Mutations in a minibinder designed against RNA polymerase subunit sigma-24

The target was RNA polymerase subunit sigma-24 from an unclassified member of the Acidobacteriota, and the sequence used may represent a single domain of the protein. The site considered here was mainly helical, with some loop residues, and contained both hydrophobic and charged side chains.

Target sequence: MRITDAELVKGCLAGDHGAWETIVRQYHQRIYNLAYRFTGRFDEAEDLTQEVFLKVYRTLTSFRPESGALVTWMVRVGRNHIIDHYRKFKTERTTTDSLEVEYEKAEENPARYVSPARALEQRELSERVHRALLRVSEDLREAVILRDLEEFTYEEIADMLKVPVGTVKSRINRGRAELAKLLRKENRELR

Starting sequence of the 63-residue minibinder: MSIKKLTKEELKKMTEDELDKAYARRLHFLLNGSGNPKFTLEDFIDLTDNMEEIKKEMRKRQQ

Backbone model:
Amino acid sequence: MRITDAELVKGCLAGDHGAWETIVRQYHQRIYNLAYRFTGRFDEAEDLTQEVFLKVYRTLTSFRPESGALVTWMVRVGRNHIIDHYRKFKTERTTTDSLEVEYEKAEENPARYVSPARALEQRELSERVHRALLRVSEDLREAVILRDLEEFTYEEIADMLKVPVGTVKSRINRGRAELAKLLRKENRELR
Amino acid sequence: MSIKKLTKEELKKMTEDELDKAYARRLHFLLNGSGNPKFTLEDFIDLTDNMEEIKKEMRKRQQ
């Protein structure tokens, strides 16, 4: 590991675009995955990801290396932004536009299909898992996402969510149980 | 298919940390496994059933 996070942050604060590009390249996929797992929509997740990185850029002076790892701080910034967005649009979810089903757009040519029938089947299975995840209650879903998909420790999650570790463990346990039930319902529909 | 179904006997031998990681790995694979052309509907069902079995074993240990 050649460049530390502290060095990257120092470079970014000094106006080094290369340092910023490195941070975005290293963390973009992780922030995108977080956004997608909360929204279930790839376009919304893309927009949120860009907004998170703009917020990270604008607030990077607030990061304190002695207080924790850069990744933990960035995910906290991203999580807070994504949850704020989700909660605003949850209030407005009665509008049909916010619930439109994502489908294959005619704007894409066949080159996007790697294996036509197989790729479609795989996408449908993945979408069922995401749909089940989105049906888990918000507090439990967040804990499962951070633990099982982003691989944070219980202590890191407790710090991010500002709750006791015991609460984190309880939410993960209940979230996993709820997800398992929802996936079983999806399996019966497929059979 | 690189993720194998764990048997109940295998689950009983695993530590809590190993069970925790096994659950997470399967969920991660389900969400990101769409690019594997050999992943079938039966694989999906087996994997999700296995996740439930892992959760059951973990709950037994929490009592």

Every structure and binding outcome described here came from computational prediction, and none was measured. Each trial introduced a mutation into the binder and was compared with the parent sequence, meaning the best design at that point.

1. Following A24S, predicted binding to the target was essentially unaltered. The mutation added a hydroxyl group to a small side chain in helix 2 of the binder. Neither the starting design nor the variant could be placed reliably on the target, so no contacts could be compared, and A24 was retained.

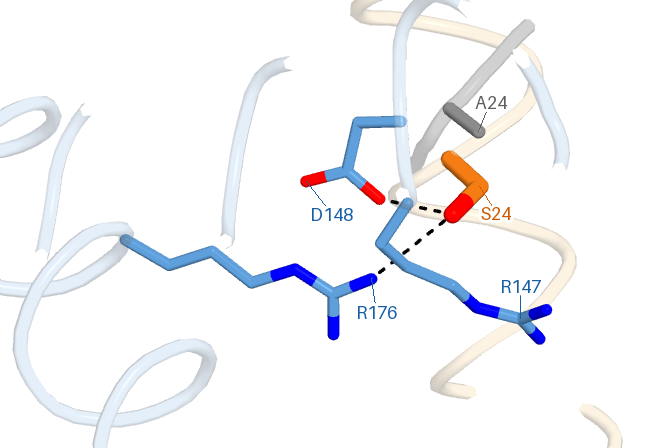
The A24S site with target R147, D148 and R176, showing the old side chain in gray, the new one in orange and target residues in blue. Dashes in these pictures mark polar contacts in a single prediction; a bond that most other predictions lack is treated as absent in the text.

2. The outcome of L30V was no real change in predicted binding. Replacing this helix 2 leucine with the shorter, beta-branched valine left the binder still without a well-defined position on the target. The starting design remained the parent sequence.

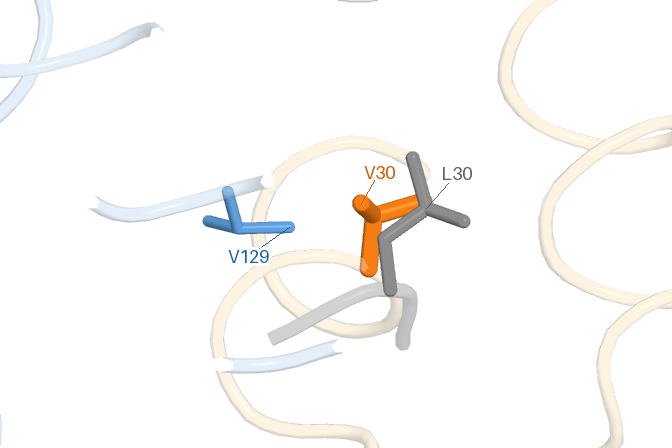
The L30V site, shown with target V129.

3. L31Y seemed to help binding in the predictions. The binder now adopted a defined position, in which Y31 of helix 2 lay against target R37, V129, H130 and L149 and formed a hydrogen bond with H130. Tyrosine probably suited this mixed surface because its ring could cover the hydrophobic side chains while its hydroxyl offered a polar interaction unavailable to leucine. L31Y was carried forward.

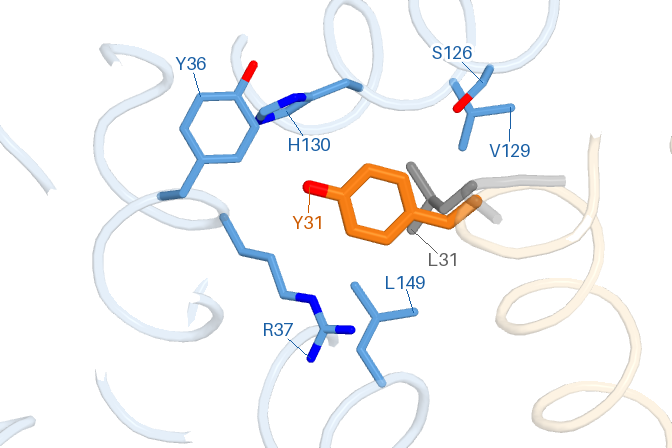
L31Y among target Y36, R37, S126, V129, H130 and L149.

4. Following D20A, predicted binding was reduced. In the parent sequence, D20 of helix 2 formed salt bridges with target R147 and R176 and a hydrogen bond with target Y154. Alanine could supply none of these, and the variant had no dependable placement, suggesting that a negative charge near the arginines helped to orient the helix. D20 was kept.

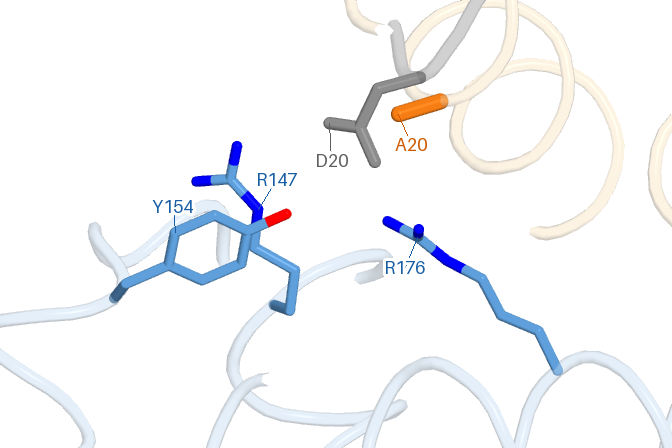
D20A beside target R147, Y154 and R176.

5. The outcome of Y31I was a large loss of predicted binding. The mutation removed the ring that had rested on target R37, V129, H130 and L149, along with the hydrogen bond to H130, and the binding mode became uncertain again. Since both leucine and isoleucine fared worse than tyrosine, hydrophobicity alone appeared insufficient here. Y31 was retained.

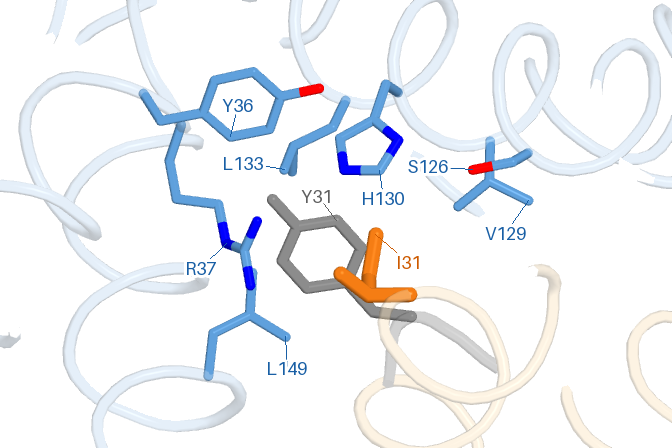
Y31I with surrounding target residues, including R37, V129, H130 and L149.

6. S34V seemed to hurt predicted binding severely. S34, at the end of helix 2, had sat against target S126, whereas the valine variant could not be positioned with confidence. A branched, nonpolar side chain may have crowded this close approach or disturbed the end of the helix. The mutation was discarded.

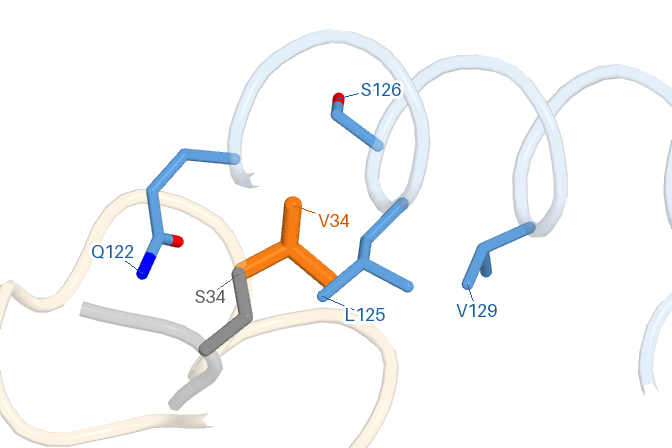
S34V near target Q122, L125, S126 and V129.

7. Following M51I, computed binding was about the same. M51 in helix 3 had made no consistent contact with the target, while isoleucine reached target A180 and L183. Binder L30, F39 and F44 also gained packing against target V129, L125 and E186, respectively. The contacts did not explain why this added packing brought no benefit, and M51 was kept.

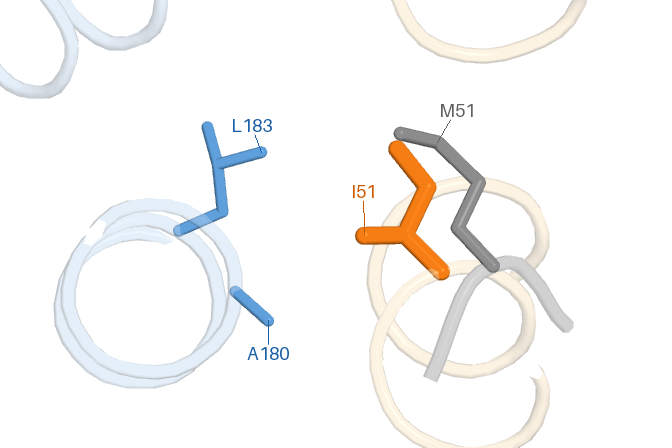
M51I alongside target A180 and L183.

8. The outcome of Y23R was a large drop in predicted binding. Y23 in helix 2 had leaned on target R176, and with arginine in its place no reliable complex was obtained. Aromatic rings can pack favorably against arginine, so the mutation probably exchanged a useful contact for repulsion between positive charges. The parent sequence was unchanged.

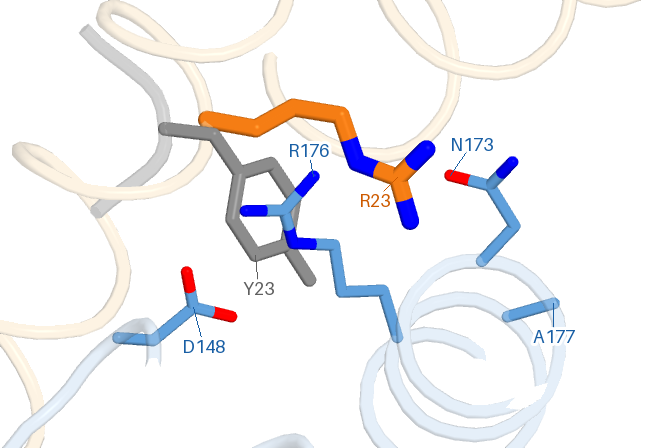
Y23R with target D148, N173, R176 and A177.

9. F44M appeared to weaken binding in the predictions. F44 in helix 3 had covered target L125 and V129, and the methionine variant lacked a well-defined position. Although also hydrophobic, the flexible methionine presumably could not replace the broad, rigid face of the ring. F44 was retained.

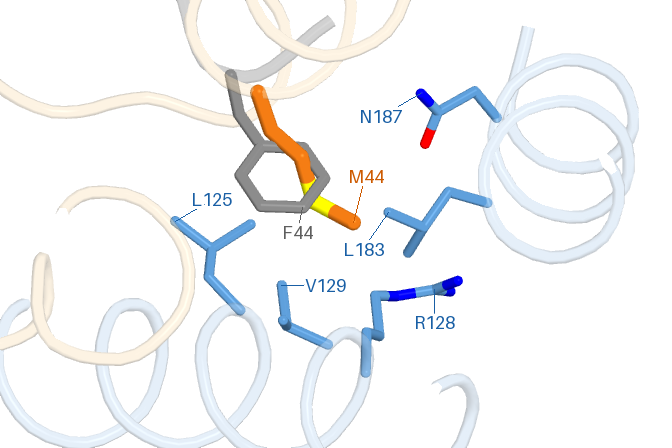
F44M near target L125, R128, V129, L183 and N187.

10. Following L30W, predicted binding was greatly reduced. L30 had only grazed target S126 and V129, yet enlarging it left the binder without a credible placement. The space between helix 2 and the target was probably too narrow for an indole ring at this point, so light contact did not necessarily indicate spare room. L30 was kept.

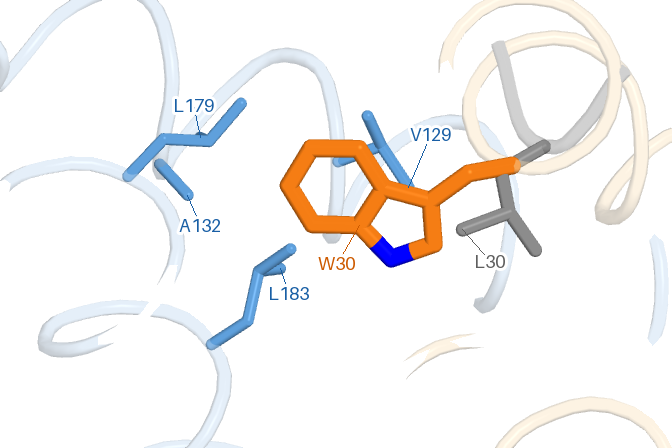
The L30W variant superimposed on the earlier design's pose, with target V129, A132, L179 and L183.

11. The outcome of I3L was a loss of predicted binding. I3 lay in a loop near the binder's N-terminus and had no persistent contact with the target, but the leucine variant could not be placed reliably. The interface contacts did not account for this result, and the mutation was discarded.

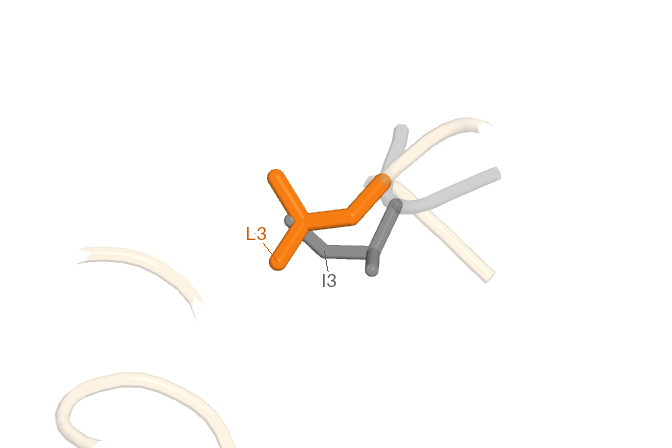
The I3L site, with no target residue close enough to be drawn.

12. Y23W seemed to help predicted binding greatly. Where tyrosine had contacted target R176, tryptophan lay against both R176 and A180 and formed a hydrogen bond with target D148. Binder L27 gained packing against target L149, as did binder L30 against target V129 and L183, although a backbone hydrogen bond between binder N36 and target Q122 was lost. The larger ring, with its hydrogen-bond donor, may have seated helix 2 more closely. Y23W+L31Y became the parent sequence.

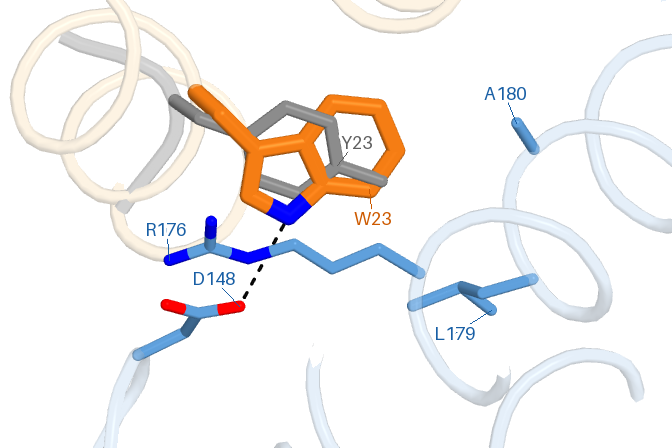
Y23W beside target D148, R176, L179 and A180.

13. Following L27F, predicted binding was enhanced. L27 in helix 2 had touched target D148, L149 and L179, and phenylalanine kept the contacts with the leucines. Binder D20 lost its salt bridge to target R147 and its hydrogen bond to target Y154, and binder M51 lost a contact it had by then made with target L183. The contacts alone therefore did not explain the gain, though the ring may have filled the hydrophobic space more completely. L27F was carried forward.

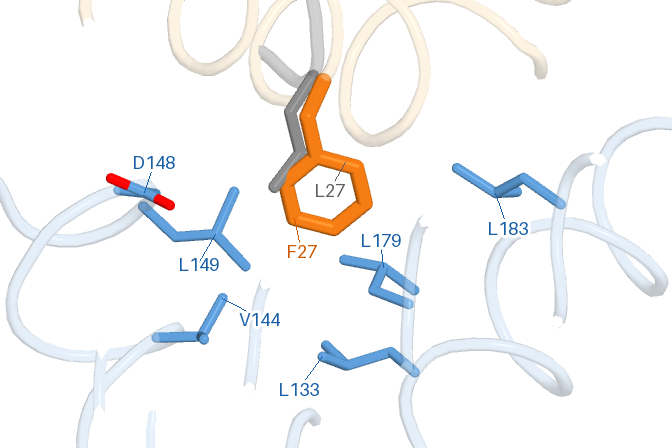
L27F among target L133, V144, D148, L149, L179 and L183.

14. The outcome of L30A was a large loss of computed binding. L30 was by now nestled against target V129 and L183, whereas alanine scarcely reached V129. Binder G35 and I45 lost backbone hydrogen bonds with target Q122 and N187, respectively, and binder F44 parted from target E186. New contacts from binder F27, T48 and K55 to target D148, L183 and N173, respectively, did not compensate. Together with L30W, this suggested a preference for a medium-sized hydrophobic side chain, and L30 was retained.

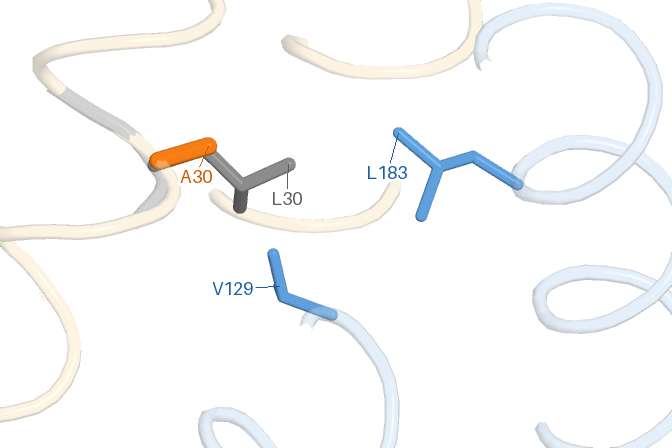
L30A next to target V129 and L183.

15. F27R appeared to weaken predicted binding sharply. F27 had rested on target L149 and L179, and the arginine variant had no dependable binding mode. The cost of burying a charge among these leucines probably outweighed any attraction to nearby target D148. F27 was kept.

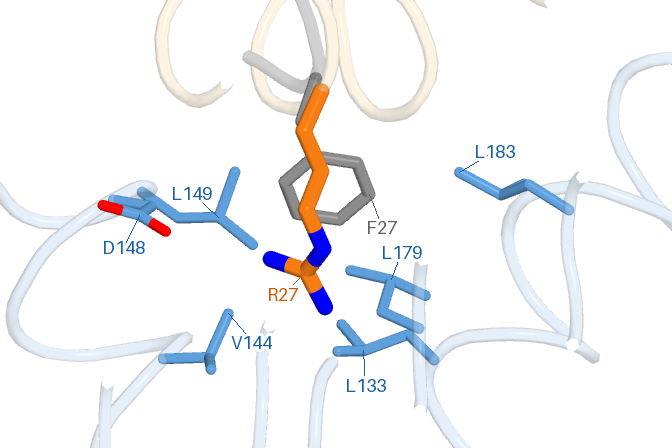
The F27R variant superimposed on the earlier design's pose, with target L133, V144, D148, L149, L179 and L183.

16. Following F44M, this time in the Y23W+L27F+L31Y background, predicted binding was greatly reduced. F44 had spanned target L125, V129, E186, N187 and L190, of which methionine retained only N187. Binder I45 and D49 lost their hydrogen bonds with target N187, and D49 lost its salt bridge to target R191. Binder D20 meanwhile regained its interactions with target R147 and Y154 and added a backbone hydrogen bond with target R176. The penalty was larger than in trial 9, perhaps because the ring now anchored helix 3 over a wider surface. The mutation was discarded.

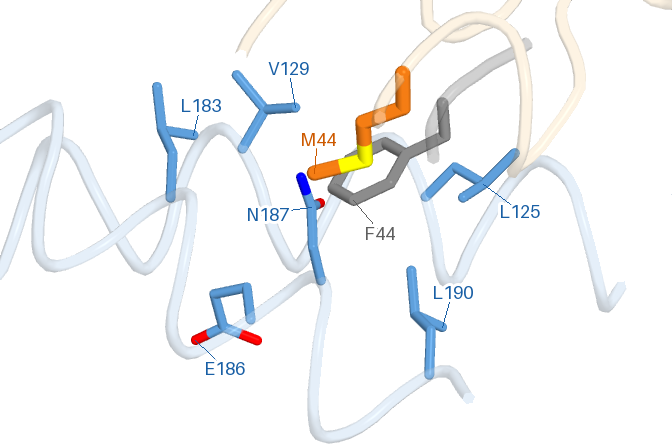
F44M with target L125, V129, L183, E186, N187 and L190.

The best design overall was Y23W+L27F+L31Y. Its predicted binding was far better than that of the starting design, and its interface was modelled with moderate confidence.

Final sequence: MSIKKLTKEELKKMTEDELDKAWARRFHFLYNGSGNPKFTLEDFIDLTDNMEEIKKEMRKRQQ

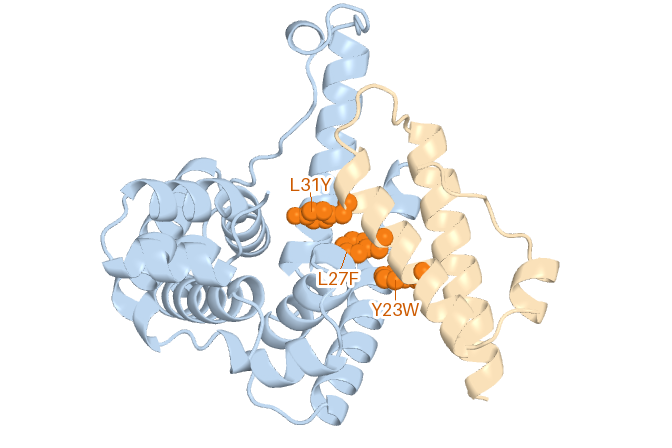
The whole final complex, with the target in pale blue, the binder in pale orange and the side chains changed by Y23W+L27F+L31Y as orange spheres.

For this target, the predictions favored an aromatic face on binder helix 2. Tryptophan suited position 23, where it lay against target R176 and L179 in the final model, although its earlier hydrogen bond to target D148 was no longer seen. Phenylalanine suited position 27, against target L149 and L179, and tyrosine suited position 31, across target R37, V129, H130, L133 and L149. Leucine was preferred to both alanine and tryptophan at position 30, while valine was tested only before the binder had a defined position.

The predictions also favored an acidic residue at binder position 20, paired with target R176, and the small serine at position 34, beside target S126. On helix 3 they favored phenylalanine at position 44. Binder D49 and E52 formed salt bridges with target R191 and R184, respectively, but were not tested by mutation. The changes to avoid, according to the predictions, were arginine at binder position 23 or 27, loss of the ring at 31 or 44, a much larger or smaller side chain at 30, valine at 34, removal of the carboxylate at 20 and, for unclear reasons, leucine at 3.